# Nanobody design against an NADPH-dependent FMN reductase-like domain-containing protein from Methanomicrobiales

Target sequence: MTRILAINGSPRKRGNTETVLDAFLRGAESAGAEISKITLVDIDHKNCRGCNACHKKGVCILTDDLTPIFEEVMSSDILVLASPIYSMTVTAEMKSFIDRGQFLWAQKFVTKTLSFSPEHLANHIGVYLGTSGQDILHIFDGAFPVVCAFFNDAGFSYTENVLFPGMDQHGGVKGWPESVAKAESEGRRIAGLLNSS

Starting nanobody, numbered sequentially along the chain: QVQLVESGGGLVQAGGSLRLSCAASGFTSGIRTMAWYRQAPGKEREWVAAIIVVGDKTRYADSVKGRFTISRDNAKNTVYLQMNSLKPEDTAVYYCNVRKLQEYRAAENYWGQGTQVTVSA

The predicted pose of the binder on its target:
Amino acid sequence: MTRILAINGSPRKRGNTETVLDAFLRGAESAGAEISKITLVDIDHKNCRGCNACHKKGVCILTDDLTPIFEEVMSSDILVLASPIYSMTVTAEMKSFIDRGQFLWAQKFVTKTLSFSPEHLANHIGVYLGTSGQDILHIFDGAFPVVCAFFNDAGFSYTENVLFPGMDQHGGVKGWPESVAKAESEGRRIAGLLNSS
Amino acid sequence: QVQLVESGGGLVQAGGSLRLSCAASGFTSGIRTMAWYRQAPGKEREWVAAIIVVGDKTRYADSVKGRFTISRDNAKNTVYLQMNSLKPEDTAVYYCNVRKLQEYRAAENYWGQGTQVTVSA
Repeated sequence: MTRILAINGSPRKRGNTETVLDAFLRGAESAGAEISKITLVDIDHKNCRGCNACHKKGVCILTDDLTPIFEEVMSSDILVLASPIYSMTVTAEMKSFIDRGQFLWAQKFVTKTLSFSPEHLANHIGVYLGTSGQDILHIFDGAFPVVCAFFNDAGFSYTENVLFPGMDQHGGVKGWPESVAKAESEGRRIAGLLNSS
Repeated sequence: QVQLVESGGGLVQAGGSLRLSCAASGFTSGIRTMAWYRQAPGKEREWVAAIIVVGDKTRYADSVKGRFTISRDNAKNTVYLQMNSLKPEDTAVYYCNVRKLQEYRAAENYWGQGTQVTVSA
């Protein structure tokens, strides 16, 4: 059974981003996926402090709500990073989560205890689900390398963007029912890419 | 220069078969997924089938399972769609799609120009 973990970086409960994320997850569940969602403002976690303690044993010295969440990341087939654009990139909440992945980088490049085979990468998909208030050309470009870095460290092939620019012009998701329909359709398709044929 | 060239479309009666081909040229490395999509007039483009290059893993939309088969010629970077038991509802422009891995952002999507498939009652 395909396992999907969604990390919701929006600070707004039941806002535009969470609404389209939930539609995505409904579509994926309708295709037979097992769904888990973590909303970052609901958890207690600390920022990475750049201490490099993880360079010794590949383990972050901070223990908080993120510890079991990273275990769930590493056991998932599809990872969805969902965030609106705040100041030309992902939210502070999402960036704080991404920074805490430094121990995975250390496992790959310092302790050299983590690597991902082509077979592993063929079976793991990274999805950025993004929203923006304004419909500005290239509004998401600042988010792409940020989420890509995390997908690389965690062993997900970053193959999918699910993007909803211009929420303000539509009056938010409430005025844009096609965005909800598109999110659901994409969730169904992406889950289908890893389900047994 | 990257090119995707589809062929094999046409007019066929319901119950018939067609085989589509898509030759992918100009790719040096990094192809992750080759796929077929279709778009009927007035409708959104929809995914039909995909093949993940590592392991040649095939996947299908529910509407075509058991009727369509995607396959690939490894040596030529060519992808095929064998369409059997065609129905009028399969009438659409069929597009070849390639997803190529890249740095710092999601895989790049390349699209062909499409080939028309028309299934008469």

All structures and binding outcomes below are model predictions, not measurements.

## Round 1: I52M

The I52M mutation in CDR2 scored far below the starting design, which remained the reference. Ile52 had packed against target Ala122, whereas methionine only grazed Ala122, Leu193 and Leu194. Binder Arg32 also lost its packing on Ala122. The compact, branched isoleucine probably fitted this small hydrophobic surface better than a long, flexible chain.

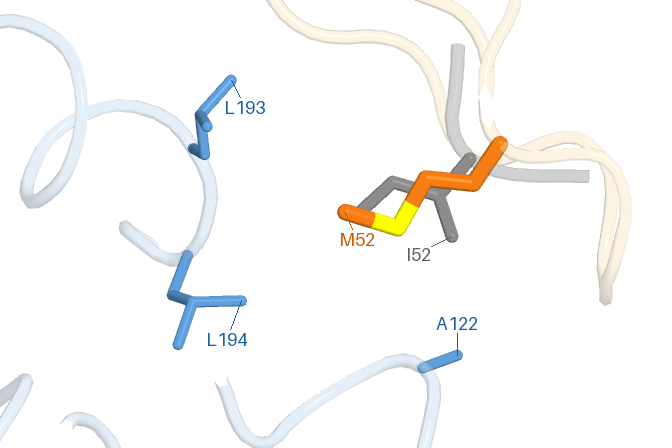
I52M with target Ala122, Leu193 and Leu194, showing the old side chain in gray, the new one in orange and target residues in blue. In every panel, a dashed line is a polar contact in that particular model; the discussion ignores those that don't recur across predictions.

## Round 2: R99Y

With R99Y in CDR3, predicted affinity decreased sharply. Arg99 had formed a salt bridge with target Glu160 and a hydrogen bond to the Thr159 backbone, despite lying near the like charge of target Arg189. The model could not place the tyrosine variant reliably, so its contacts are unknown, but a neutral ring cannot replace a salt bridge.

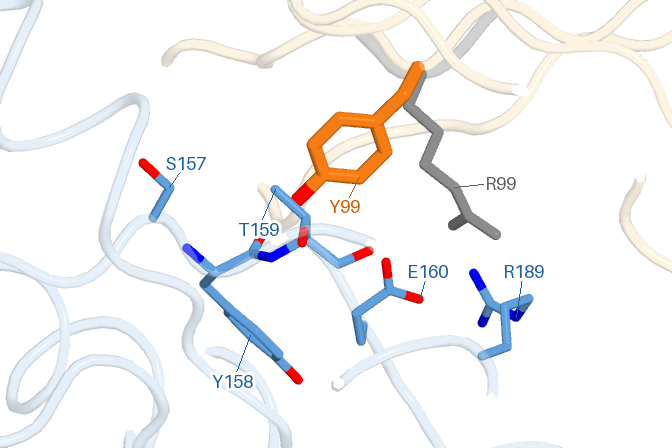
R99Y laid onto the earlier pose, with target Ser157 to Glu160 and Arg189.

## Round 3: R105H

The CDR3 mutation R105H was inferior to the reference by the score. Arg105 had paired with target Asp141 and packed against Phe144. Histidine, shorter and mostly uncharged, did neither and merely brushed target Cys148 and Tyr158. It seems to have given up the arginine's contacts without finding useful replacements.

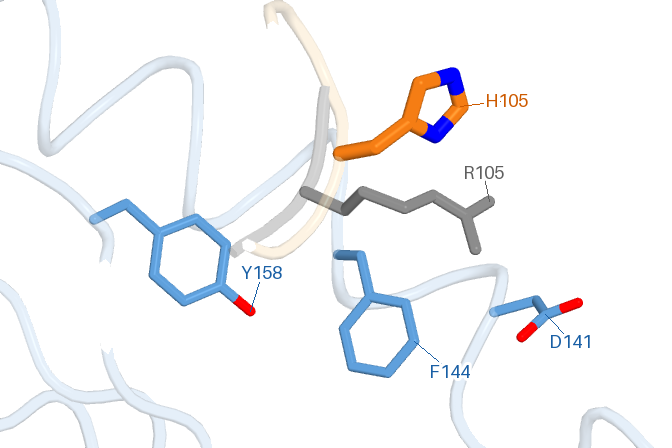
R105H with target Asp141, Phe144 and Tyr158.

## Round 4: R99F

R99F made the nanobody much less likely to bind, by the model. Phenylalanine has no polar group to take over the arginine's bonds to target Glu160 and the Thr159 backbone. As with tyrosine, no dependable binding geometry emerged, which suggests that an aromatic ring is a poor match for this charged patch.

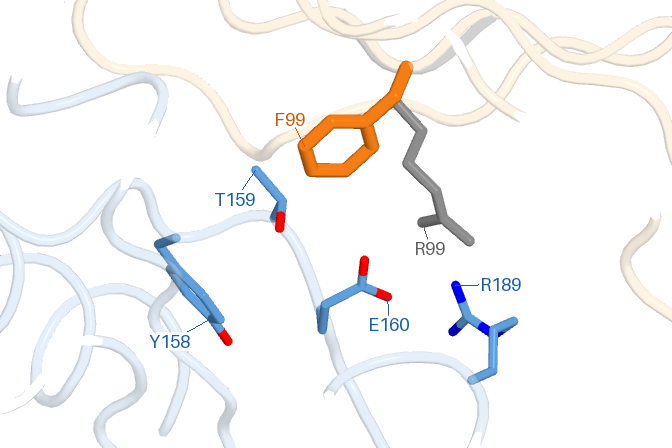
R99F laid onto the earlier pose, with target Tyr158, Thr159, Glu160 and Arg189.

## Round 5: L101M

L101M, also in CDR3, scored above the reference and was carried forward. Leu101 had made only marginal contact with target Thr159, while Met101 packed against both Ser157 and Thr159. The longer, unbranched side chain probably had the reach and flexibility to lie along this target loop.

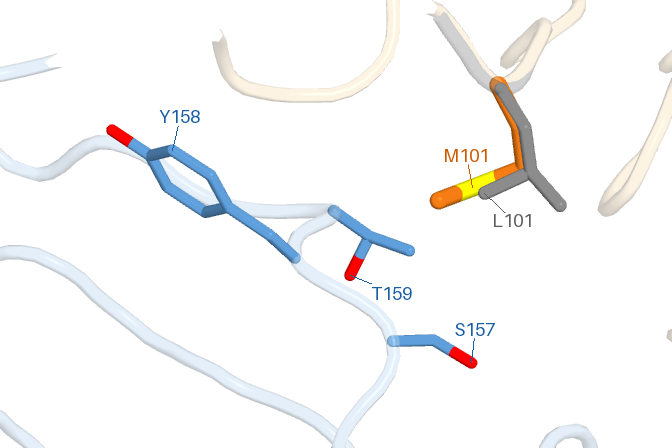
L101M with target Ser157, Tyr158 and Thr159.

## Round 6: K57Y

Predicted affinity decreased steeply with K57Y in CDR2, and the L101M design stayed the reference. Lys57 had made a salt bridge with target Glu119 and a hydrogen bond to Asn123. The variant docked differently, with Tyr57 against target Leu163 and Pro165. The lysine's polar contacts may therefore have helped set the nanobody's orientation.

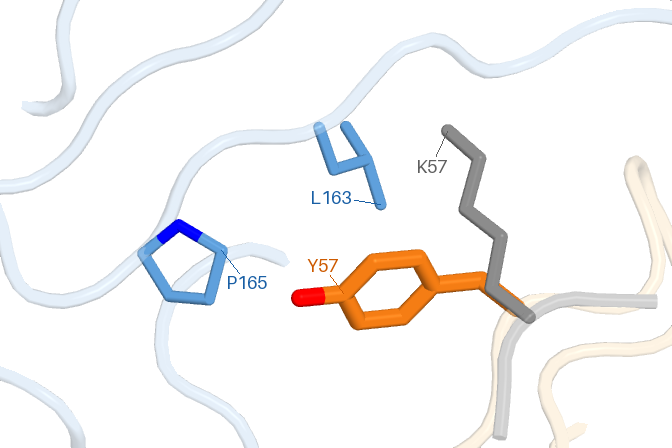
K57Y with target Leu163 and Pro165, the old binder laid onto the new pose.

## Round 7: R99F

Repeated on the L101M background, R99F scored far below the reference. Here Arg99 no longer bonded to the target Thr159 backbone but still paired with Glu160. The phenylalanine variant again could not be placed with confidence, pointing to the salt bridge as the more important of those interactions.

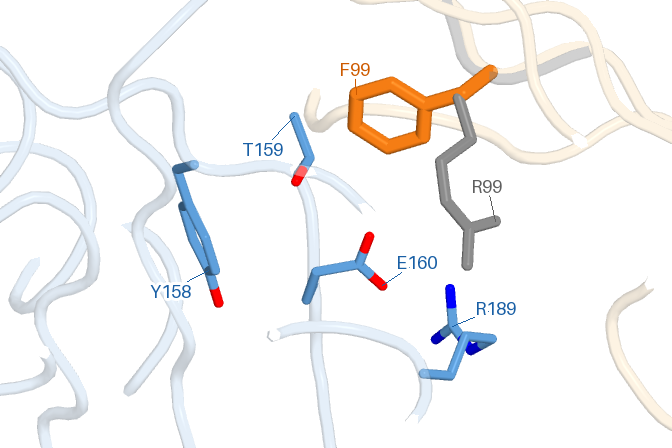
R99F laid onto the earlier pose, with target Tyr158, Thr159, Glu160 and Arg189.

## Round 8: R105S

R105S was superior by the score, making L101M/R105S the reference. Arg105 had by now lost its salt bridge with target Asp141 and simply rested on Phe144, a contact that serine kept. Elsewhere, binder Tyr104 gained packing on target Pro145, binder Ala106 reached target Asn161, and the backbone of binder Thr58 formed a hydrogen bond to target Ser197. Removing a bulky side chain may have let CDR3 settle closer.

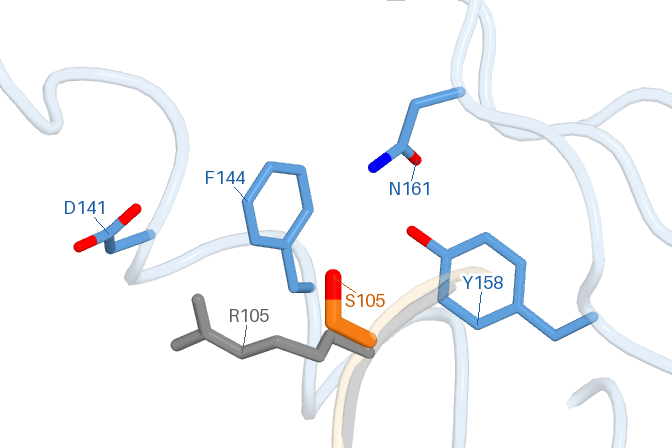
R105S with target Asp141, Phe144, Tyr158 and Asn161.

## Round 9: M101V

The M101V variant was less likely to bind than the reference, by the model. Valine made only slight contact with target Ser157 and Thr159, where methionine had packed. Binder Trp47, Tyr104 and Ser105 also lost their packing on target Gly192, Pro145 and Phe144, respectively.

New hydrogen bonds from binder Arg32, Arg99 and Glu103, to target Ser157, Thr159 and Asn152 in turn, did not compensate. Like leucine, valine appeared to lack the reach for this position.

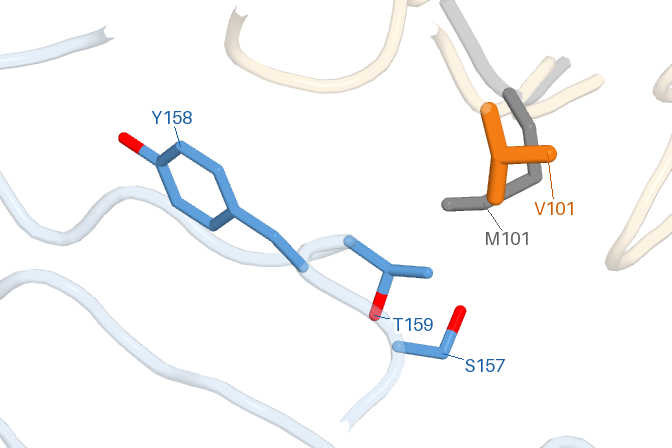
M101V with target Ser157, Tyr158 and Thr159.

## Round 10: R99N

Predicted affinity decreased with R99N. Asparagine is polar but short and neutral: it lost the salt bridge to target Glu160 and scarcely reached Thr159. The contacts of binder Thr58 with target Ser197 and binder Tyr104 with target Pro145 also disappeared. Polarity alone seemed no substitute for arginine's length and charge.

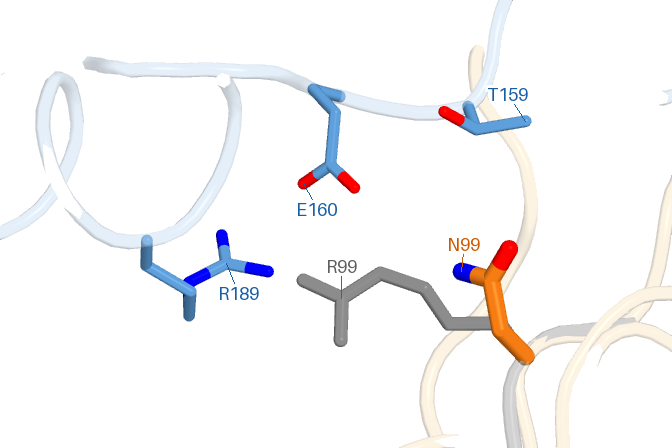
R99N with target Thr159, Glu160 and Arg189.

## Round 11: R59N

R59N in CDR2 scored about level with the reference and was not kept. Arg59 had packed along target Leu193, Leu194 and Asn195, donating hydrogen bonds to the backbone of Leu193 and Asn195. Asparagine retained the bond to Leu193 and packed on Gly192 and Leu193. This helix end apparently needed neither a long side chain nor a positive charge.

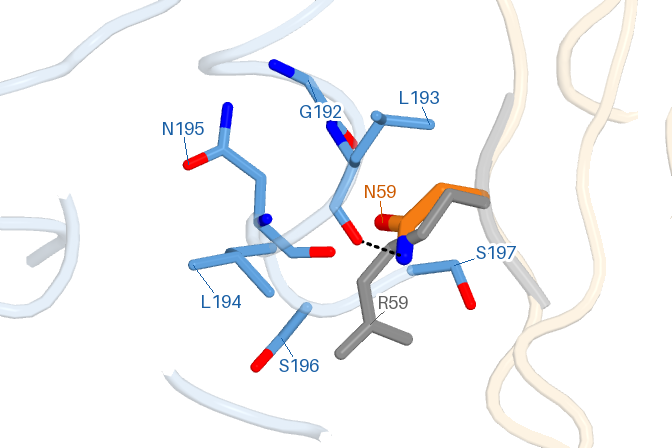
R59N with target Gly192 to Ser197.

## Round 12: R99H

By the score, R99H was far inferior to the reference. Histidine sat at the edge of contact with target Thr159 and Glu160 and formed no salt bridge, while binder Ala106 lost its packing on target Asn161. Every replacement at position 99 had removed the pairing with Glu160, the likeliest shared cause of their lower scores.

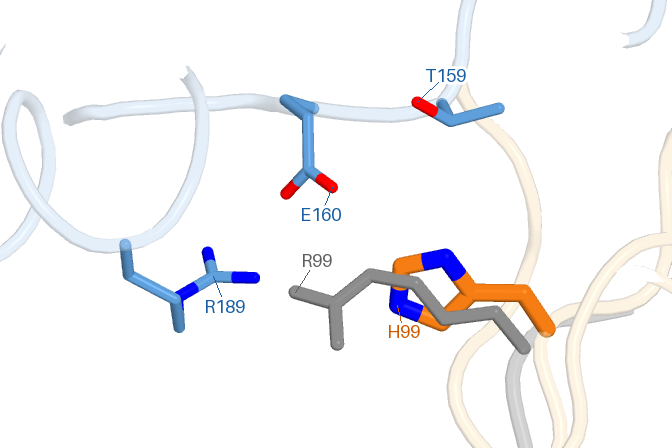
R99H with target Thr159, Glu160 and Arg189.

## Round 13: R59Y

R59Y scored below the reference. Tyrosine covered the same target residues as arginine, Leu193, Leu194 and Asn195, but made no hydrogen bonds to their backbone. A rigid ring may have been awkward beside this helix end, keeping the bulk without the polar interactions that offset it.

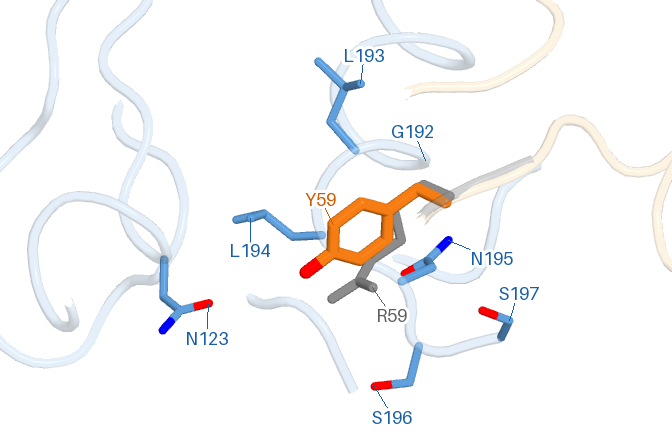
R59Y with target Asn123 and Gly192 to Ser197.

## Round 14: K57R

K57R left predicted affinity essentially unchanged, so Lys57 stayed. Arginine reproduced both the salt bridge with target Glu119 and the hydrogen bond to Asn123. Binder Arg99 regained its bond to the target Thr159 backbone, while binder Arg59 lost its bond to that of target Leu193. Either long, positive side chain seemed to serve here.

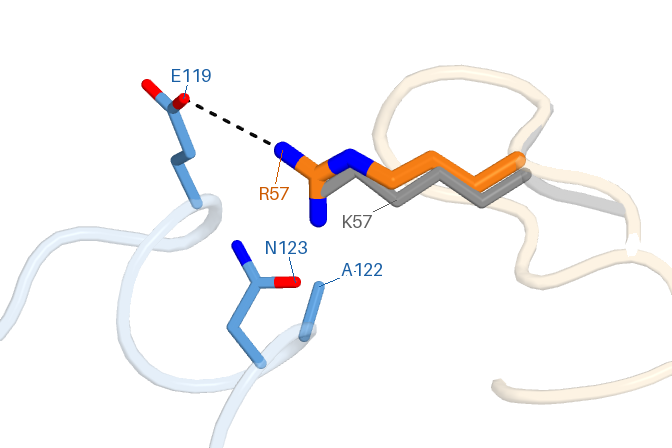
K57R with target Glu119, Ala122 and Asn123.

## Round 15: A107Q

A107Q in CDR3 left the design far less likely to bind, by the model. Ala107 had packed on target Thr159 and made a backbone-to-backbone hydrogen bond with Tyr158. The variant gave no trustworthy complex to inspect. Backbone pairing requires a close approach, however, and the larger glutamine may have prevented it.

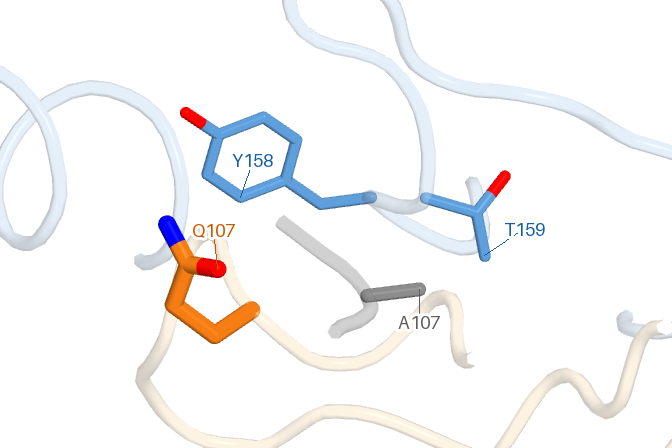
A107Q with target Tyr158 and Thr159.

## Round 16: S105Y

With S105Y, the design scored far below the reference. Ser105 had rested against target Phe144. Although tyrosine could in principle stack on that ring, the model found no convincing arrangement for the complex. Together with the histidine and serine results, this suggested that the position had little room for a ring.

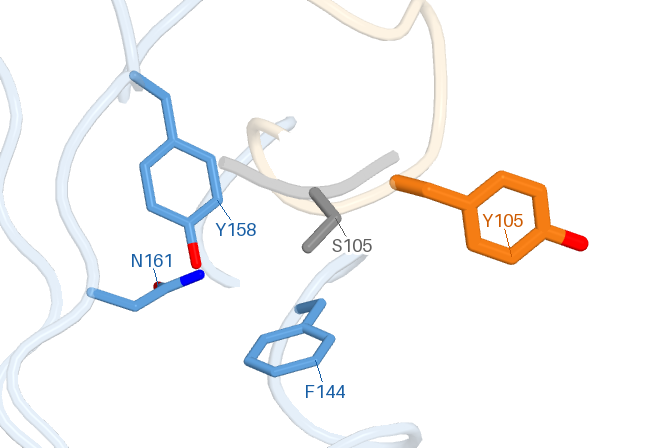
S105Y with target Phe144, Tyr158 and Asn161.

## Round 17: Y104N

The CDR3 mutation Y104N was on a par with the reference by the score and was not adopted. Asparagine packed on target Pro145 as tyrosine had, so that contact did not appear to need an aromatic ring. Binder Thr58 lost its hydrogen bond to target Ser197 and binder Ala106 its packing on target Asn161, at no evident cost.

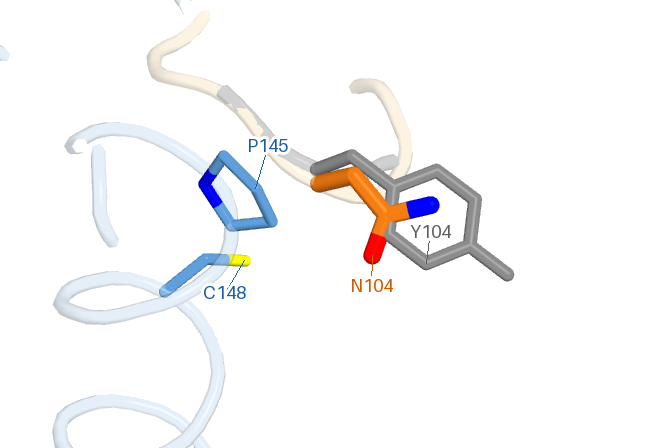
Y104N with target Pro145 and Cys148.

## Round 18: R59S

Predicted affinity increased with R59S, which became the reference. Serine gave up the arginine's hydrogen bonds to the target backbone and its packing on Leu194 and Asn195, touching only Leu193. The contacts at this position do not explain the gain. A small residue may have let the neighboring binder chain sit more comfortably, consistent with asparagine being tolerated and tyrosine disfavored.

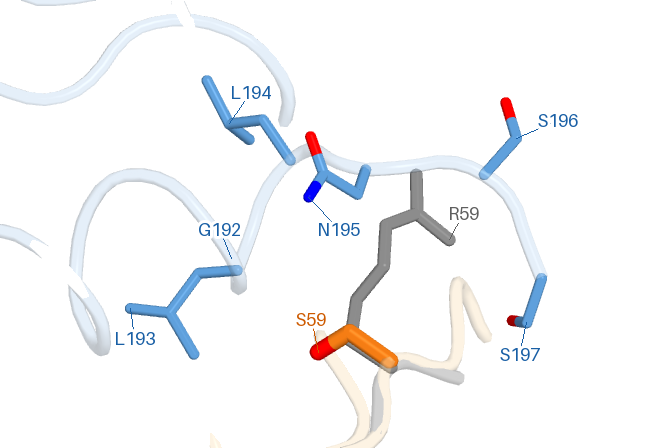
R59S with target Gly192 to Ser197.

## The final design: R59S/L101M/R105S

The best design was R59S/L101M/R105S, which scored far above the starting nanobody and had a confidently predicted interface.

Final sequence: QVQLVESGGGLVQAGGSLRLSCAASGFTSGIRTMAWYRQAPGKEREWVAAIIVVGDKTSYADSVKGRFTISRDNAKNTVYLQMNSLKPEDTAVYYCNVRKMQEYSAAENYWGQGTQVTVSA

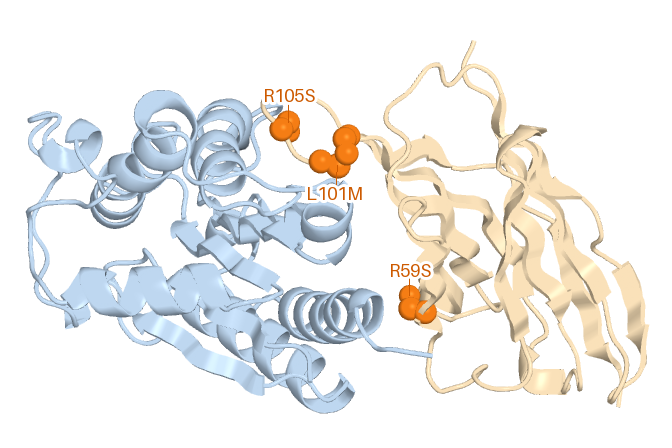
The final complex, with the target in pale blue, the binder in pale orange and side chains that differ from the start as orange spheres.

## What the predictions favor against this target

The predictions favor close CDR3 contact with target Ser157 to Asn161. Binder position 99 did best as arginine, paired with target Glu160, even with target Arg189 nearby. Position 101 favored methionine's reach toward target Ser157 and Thr159. A small alanine at 107 suited the backbone pairing with target Tyr158, and serine at 105 suited the space beside target Phe144. Position 104 accepted either tyrosine or asparagine against target Pro145.

In CDR2, the model preferred compact isoleucine at 52 against target Ala122, and small serine at 59 against target Leu193. Position 57 favored lysine or arginine near target Asn123. In the final complex, Lys57 bonded to Asn123 and the target Leu194 backbone, with no salt bridge to Glu119.

Other contacts in that complex were never tested by mutation. Binder Arg32 bonded to the backbone of target Leu121 and Ala122, and binder Val54 packed on target Pro118 and Ala122. From the framework, Tyr37 and Trp47 lay against target Arg189, Trp47 also covered Gly192 and Leu193, and Tyr60 met target Ser197.

The predictions argue against rings at binder positions 57, 59, 99 and 105, removing the charge at 99, methionine at 52, shorter branched residues at 101 and added bulk at 107.